A glutamate on an exposed helix sat at the centre of this binding site, with arginines to one side and a hydrophobic patch to the other. It belonged to the target, a glyoxalase from Actinomycetota, against which a series of nanobody (VHH) variants was ranked.

Target sequence: MASPLAVVFDCHEPRRLAAFWRELVGGGIEPATEGDDWVGLRDVPVFGHLGFQKVPEGKAVKNRVHVDLDVADIAIAVDSSRALGASVVGDVVEEPTNWFQVMRDPEGNEFCFILRKSRLVL

Starting nanobody: QLQLVETGGGLVKPGGSLRLSCVVSGFTVDDYAMAWVRQAPGKELEWVSTIFELFDIIYYEDSVRGRFTISTDNAKNTLYLQMSSLKPEDTAVYYCARRTASLLSGGFYYDPWGQGTQVTVSS

Co-folded model of the target and the binder:
């Protein structure tokens, strides 16, 4: 039996990417060692631990795994994350139970902001 | 563990200047959004300025723009607020704080806070 330990992002700039994701999902950055080859983000609500590993290769194609982030307001989340280097992909899409906005983080990884319609029920 | 210590407050005449310092322990100042927040007597807390050095972000509250300058010194792990052209309405306790931003929790809050330093602008 294996237990979940962490979700790891391969990236070119672990320190910068870790700070970006901390601003989105919370948690605390472990004090970095010299060299910045690895940065850990611990005590992340729901996810537990996120890791950021320096790799030489860049992103070549769309990721086939991505994170969905529950938000109270998509427009505010978009504006705030863009200030930190995120970008928008396409328009907000409405589904039966939610709206979503596809985003890219500063390293081009896709993720989504999700506004669940159940948040808006009295 | 995590500690913020403000210094540099005091009594100054209108038009004067002060430099506030906030020495940070337990985390790297440039890796977080850091803020100055003030509370005037009998008033609510008022955000003054934010710096997020890693992302080259600096913001000021409108009433202090052009008079106050926020900065960091990474070698000393210290946050600064240079205040110039001080006015009586700038009288407050000034706190440095780390912004614990989480867009997903519906906003942000500050943790940790410094103890505060009193700035009094009076004739």
């Amino acid at each position: 039996m294996a237990s979940p330990l962490a979700v790891v992002f391969d990236c070119h700039e672990p320190r910068r990417l870790a700070a970006f994701w901390r601003e989105l999902v919370g948690g605390g950055i472990e004090p970095a060692t010299e060299g910045d080859d690895w940065v850990g983000l611990r005590d992340v609500p729901v996810f537990g631990h996120l890791g950021f590993q320096k790799v030489p290769e860049g992103k070549a194609v769309k990721n086939r795994v991505h994170v969905d982030l529950d938000v109270a307001d998509i427009a505010i989340a978009v504006d705030s994350s863009r200030a930190l280097g995120a970008s928008v992909v396409g328009d907000v899409v409405e589904e039966p139970t939610n709206w979503f906005q596809v985003m890219r983080d500063p390293e081009g990884n896709e993720f989504c902001f999700i506004l669940r319609k159940s948040r808006l029920v009295l | 563990q995590l500690q913020l210590v403000e210094t540099g407050g005091g009594l100054v005449k209108p038009g004067g200047s002060l430099r506030l310092s906030c020495v940070v322990s337990g985390f790297t100042v440039d890796d977080y959004a850091m803020a100055w927040v003030r509370q005037a007597p009998g008033k609510e807390l008022e955000w003054v300025s934010t710096i997020f050095e890693l992302f080259d972000i600096i913001y000021y509250e409108d009433s202090v723009r052009g008079r106050f300058t926020i900065s960091t010194d990474n070698a000393k792990n210290t946050l600064y607020l240079q205040m110039s052209s001080l006015k009586p309405e700038d009288t407050a306790v000034y706190y440095c704080a780390r912004r614990t931003a989480s867009l997903l929790s519906g906003g942000f809050y500050y943790d940790p806070w410094g103890q505060g330093t009193q700035v009094t602008v009076s004739s």

All structures and effects on binding were computed rather than measured. Numbering ran sequentially along each chain, without an antibody scheme.

In the starting design, the binder's Arg99 formed a salt bridge with that glutamate, Glu23. CDR1 met the target's Arg15, Arg22 and Ile29, CDR2 lay along the helix, and CDR3 reached the patch around Leu24 and Val25.

## Round 1: Positions 52 and 103

Phe52His changed a CDR2 residue lying against the target's Glu23 and Leu84, while Leu103Val shortened a CDR3 residue touching Leu24, Ser80 and Ser81. The variant was expected to be a stronger binder than the start and became the running best.

His52 kept only Glu23, Val103 kept only Leu24, and the binder's Ala33 gained a backbone hydrogen bond to Glu23. A polar ring may have suited the glutamate better, although neither swap was tested alone.

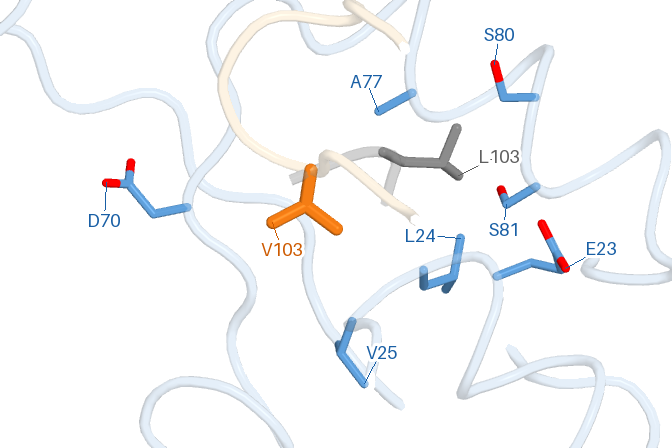
Leu103Val, with the old side chain gray, the new one orange, and target residues including Leu24, Ser80 and Ser81 blue. The close-ups each come from a single predicted structure, whose polar contacts are dashed; some don't hold up in repeat predictions, and the text doesn't count them.

## Round 2: Positions 32 and 52

Tyr32His replaced a CDR1 ring that rested on the target's Arg22 and Ile29 and hydrogen-bonded to the Ile29 backbone. His52Phe restored phenylalanine beside Glu23. A far weaker binder was expected, and no reliable pose emerged. Since the start had accommodated Phe52, the likelier cause was histidine failing to match tyrosine's reach at position 32.

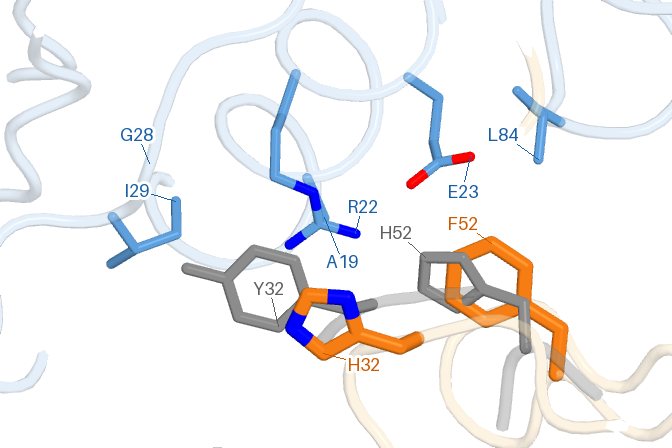
Tyr32His and His52Phe with the target's Arg22, Glu23 and Ile29.

## Round 3: Positions 32 and 54

Tyr32Glu exchanged the same ring for an acid, and Leu54Glu added another in CDR2, where the backbone bonded to the target's Arg16. This pair was expected to make a far weaker binder, with no trustworthy placement. Any attraction to the nearby arginines apparently could not replace what the original side chains supplied.

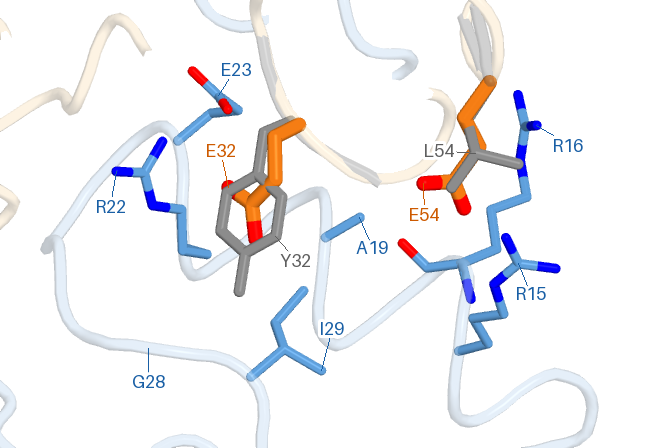
Tyr32Glu and Leu54Glu laid onto the earlier design's pose, near the target's Arg15, Arg16, Arg22 and Ile29.

## Round 4: Positions 59 and 104

Tyr59Phe removed the hydroxyl from a CDR2 residue grazing the target's Ala83. Leu104Ile altered a CDR3 residue whose backbone bonded to that of Ala72. The result was expected to be a weaker binder than the running best.

Phe59 made no lasting contact, while Ile104 touched the target's Val25 and Leu69 and formed a backbone hydrogen bond to Arg119. These contacts did not clearly explain the decline.

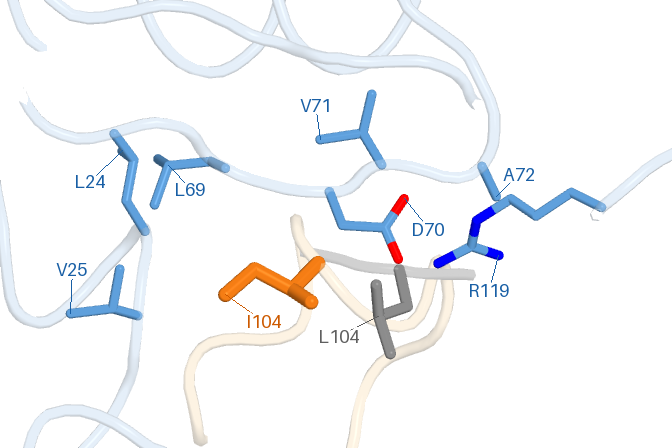
Leu104Ile among the target's Val25, Leu69, Ala72 and Arg119.

## Round 5: Positions 54 and 103

Leu54Tyr placed a ring beside the target's Arg16, and Val103Lys put a charge where valine had touched Leu24. The expectation was a far weaker binder, and the pose was uncertain. Burying lysine against a hydrophobic surface was probably costly, though tyrosine's bulk could also have mattered.

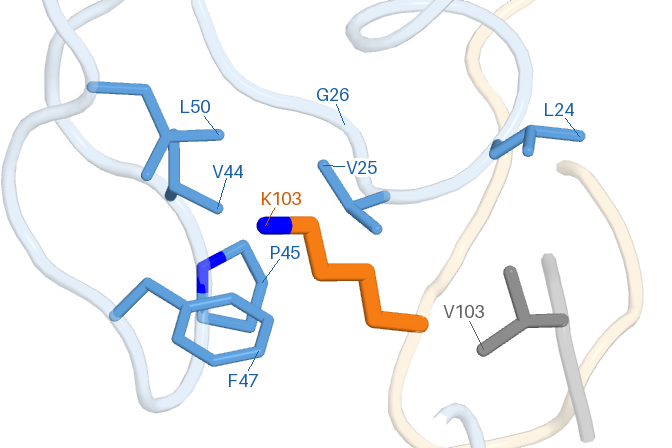
Val103Lys laid onto the earlier design's pose, with the target's Leu24, Val25 and Phe47.

## Round 6: Positions 100 and 101

In CDR3, Thr100Ile changed a residue that brushed the target's Arg22, and Ala101Gly trimmed one resting on Glu23, Leu24 and Val25. Together they were expected to give a stronger binder, and both entered the running best.

Ile100 still only brushed Arg22, while Gly101 took over from Arg99 in making a backbone hydrogen bond to it. The binder's Ser102 met Val25, and the backbones of Val103 and Leu104 bonded to those of the target's Glu23 and Leu24, respectively. The Ala33 bond was lost, but so was a close approach between the binder's Arg98 and the similarly charged Arg22. The two swaps seemed to let the loop settle against the end of the helix.

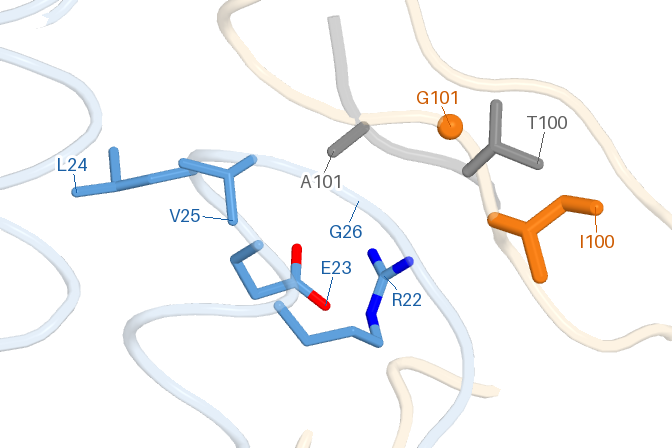
Ala101Gly and Thr100Ile beside the target's Arg22, Glu23, Leu24 and Val25.

## Round 7: Positions 106 and 108

Gly106Ala added a methyl group at a CDR3 position with no persistent target contact, and Phe108Gly removed a ring that skimmed the target's Arg22 and Glu23. This design was expected to be a far weaker binder and could not be placed with confidence. Such light contacts hardly explained the drop, which suggested a change in loop shape.

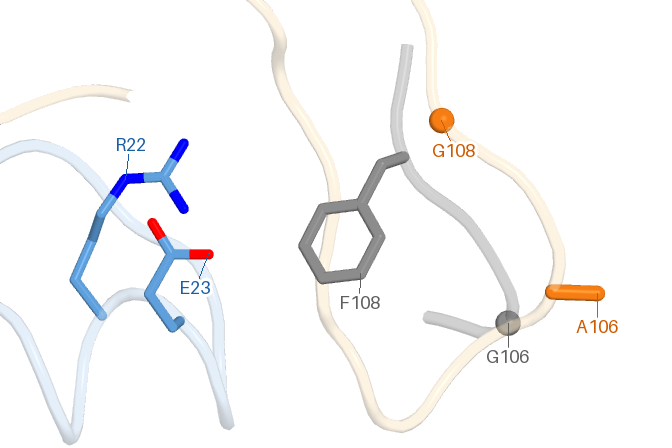
Phe108Gly and Gly106Ala with the target's Arg22 and Glu23.

## Round 8: Positions 26 and 108

Gly26Asp changed a CDR1 residue in faint contact with the target's Pro31, while Phe108Pro replaced the ring near Arg22 and Glu23. Again a far weaker binder was expected, without a dependable pose. Both variants lacking Phe108 had fared badly, so the ring may have braced CDR3, but each had carried a second swap.

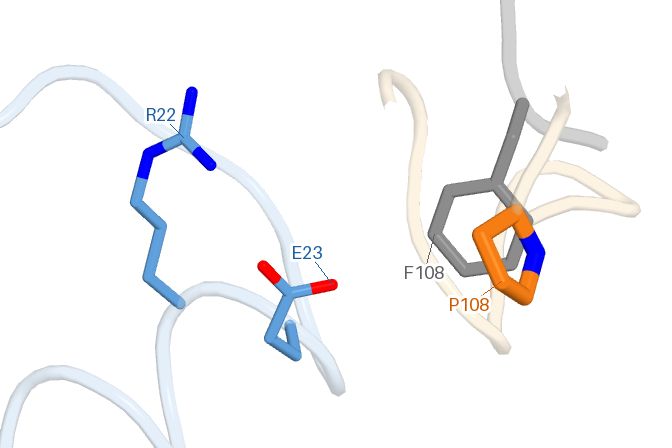
Phe108Pro near the target's Arg22 and Glu23.

## Round 9: Positions 31 and 32

Asp31Tyr replaced the CDR1 acid that paired with the target's Arg15 and touched Ile29. Tyr32Gln replaced the ring spanning Arg22 and the Ile29 backbone. The outcome was an expected far weaker binder, its placement unresolved. Losing a salt bridge and an aromatic contact together plausibly unseated CDR1.

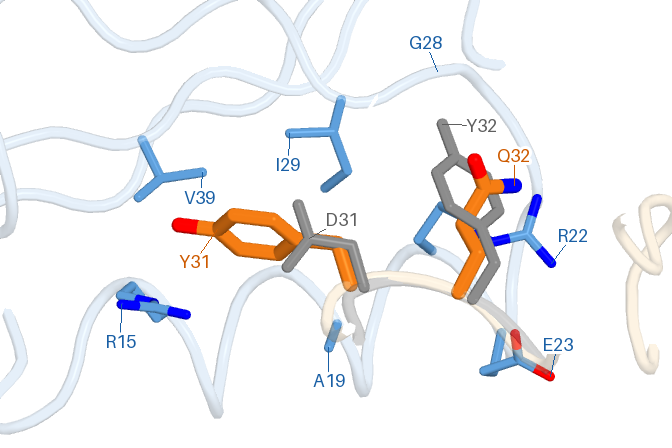
Asp31Tyr and Tyr32Gln with the target's Arg15, Arg22 and Ile29.

## Round 10: Positions 54 and 104

Leu54Arg changed a residue lightly touching the target's Arg15, Arg16 and Ala19. Leu104Val shortened one that bonded to the Leu24 backbone and lay against Val25 and Leu69. The variant was expected to be a far weaker binder, and no convincing pose was found. The target's arginines may have repelled Arg54, or valine may have fallen short of the hydrophobic patch.

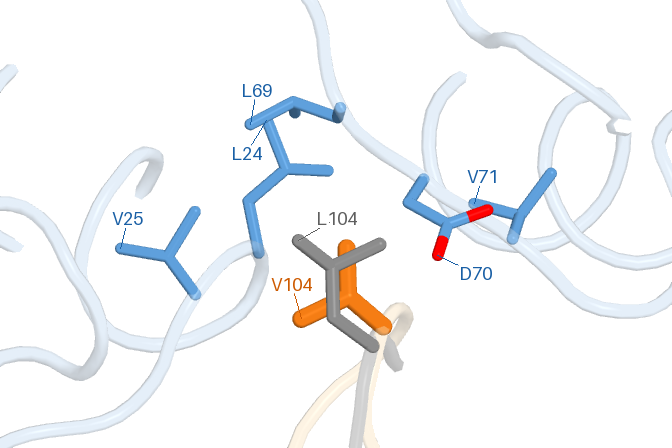
Leu104Val beside the target's Leu24, Val25 and Leu69.

## Round 11: Position 55

Phe55Leu replaced a CDR2 ring nestled among the target's Arg16, Ala19, Phe20 and Leu84. This single swap was expected to yield a far stronger binder, which became the running best.

Leu55 touched only Ala19 and Phe20, but its neighbours gained: Leu54 settled onto the target's Arg15 and Ala19, and Ile57 onto Leu84. The smaller hydrophobic side chain probably let the whole loop sit closer.

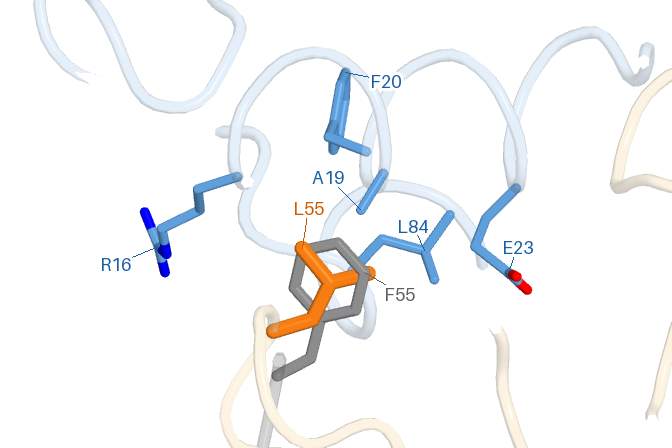
Phe55Leu among the target's Arg16, Ala19, Phe20 and Leu84.

## Round 12: Positions 52 and 103

His52Phe and Val103Leu restored the starting residues where histidine touched the target's Glu23 and valine met Leu24, Ser80 and the Glu23 backbone. A weaker binder was expected, consistent with round 1.

Phe52 added the target's Ala19, and Leu103 added Ser81. Despite further gains elsewhere, the binder's Asp31 and Tyr32 lost hold of Ile29, suggesting that the bulkier pair displaced CDR1.

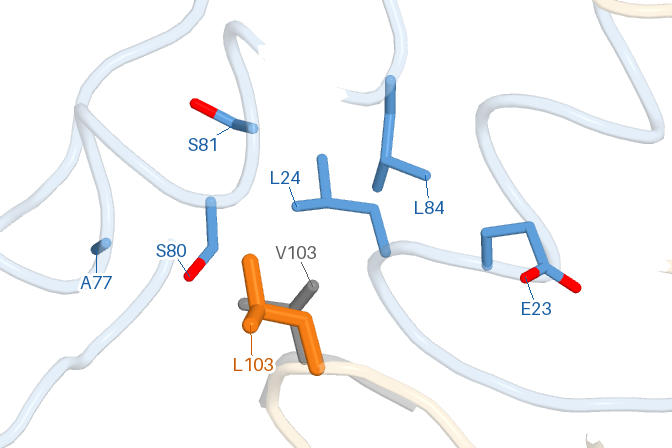
Val103Leu with the target's Glu23, Leu24, Ser80 and Ser81.

## Round 13: Positions 54 and 102

Leu54Val shortened a residue touching the target's Arg15 and Ala19 and bonded to Arg16, while Ser102Phe enlarged one resting on Val25. The pair was expected to be a weaker binder than the running best.

Val54 kept its partners, and Phe102 bonded to the Glu23 backbone and spread across Leu24, Ala77, Ser80, Ser81 and Leu84. However, the binder's Gly101 and Val103 lost their backbone bonds, and Arg98 again approached the target's Arg22. The ring seemingly gained its contacts at the expense of the loop's fit.

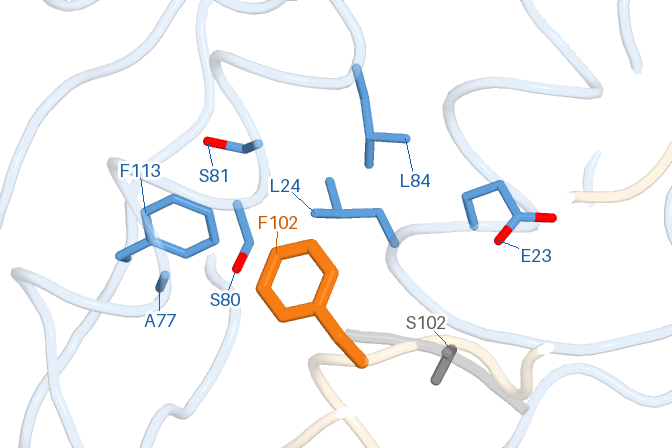
Ser102Phe with the target's Leu24, Ala77, Ser80, Ser81 and Leu84.

## Round 14: Positions 103 and 104

Val103His and Leu104Phe put rings at two positions that bonded to the target's backbone and between them covered Leu24, Ser80, Val25 and Leu69. The expected result was a weaker binder.

His103 kept only Ser80, and Phe104 shifted to the target's Leu24, Val71, Ala77 and Phe113. Both backbone bonds disappeared, perhaps because the rings held the loop away from the helix.

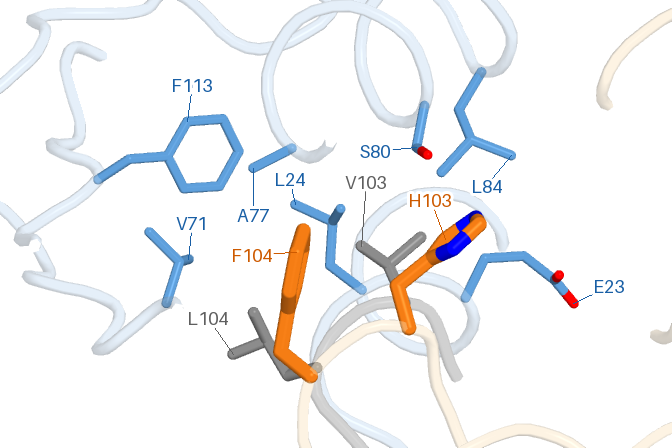
Leu104Phe and Val103His with the target's Leu24, Val71, Ser80 and Phe113.

## Round 15: Positions 55 and 102

Leu55Val shortened the side chain on the target's Ala19 and Phe20, and Ser102Phe again replaced the serine on Val25. This combination was expected to be a far weaker binder and had no reliable pose. Phe102 had still allowed a pose in round 13, so suspicion fell on Val55 or on the pairing.

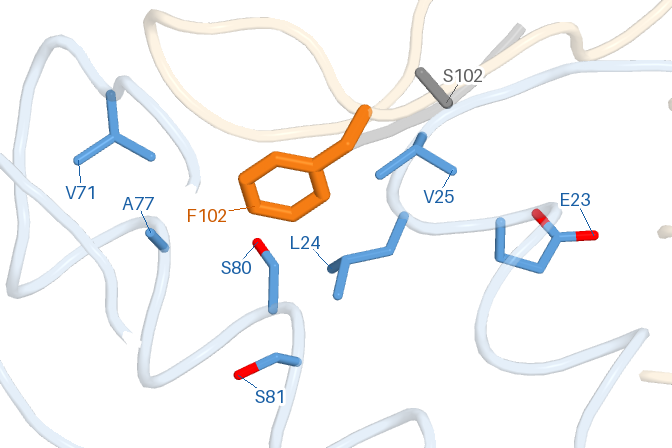
Ser102Phe near the target's Glu23, Leu24, Val25 and Ser80.

## What the predictions favored

The best design overall came from round 11 and carried Phe52His, Phe55Leu, Thr100Ile, Ala101Gly and Leu103Val. It had a confidently modelled interface and was expected to be a far stronger binder than the start.

Final nanobody: QLQLVETGGGLVKPGGSLRLSCVVSGFTVDDYAMAWVRQAPGKELEWVSTIHELLDIIYYEDSVRGRFTISTDNAKNTLYLQMSSLKPEDTAVYYCARRIGSVLSGGFYYDPWGQGTQVTVSS

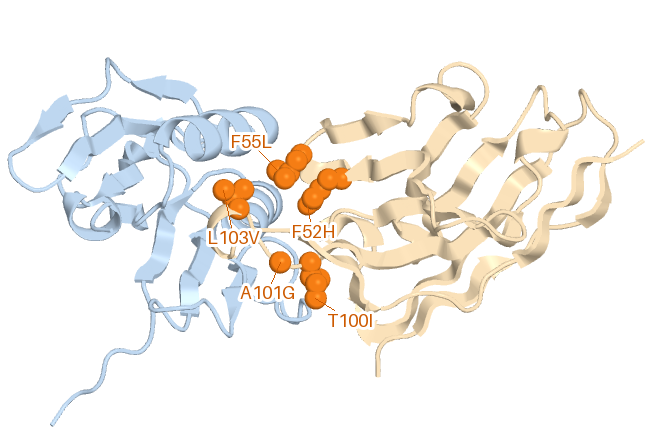
The whole final complex, with the target pale blue, the binder pale orange, and side chains differing from the start as orange spheres.

The predictions favored designs that kept three polar anchors: Asp31 for the target's Arg15, Tyr32 for Arg22 and the Ile29 backbone, and Arg99 for Glu23. Along the helix they favored medium-sized hydrophobic side chains at binder positions 54 and 55, with Ile57 on the target's Leu84 and His52 beside Glu23. Only the benefit of Leu55 was isolated.

In CDR3, the preferred loop followed Ile100 with small residues at 101 and 102, then aliphatic Val103 and Leu104, which covered the hydrophobic patch while bonding to the target's backbone. The paired swaps argued against replacing Tyr32 or Phe108, placing charges at 54 or 103, or adding rings at 102 to 104. On this target, modest side chains that let the loops lie close were generally predicted to serve better than larger ones with more contacts of their own.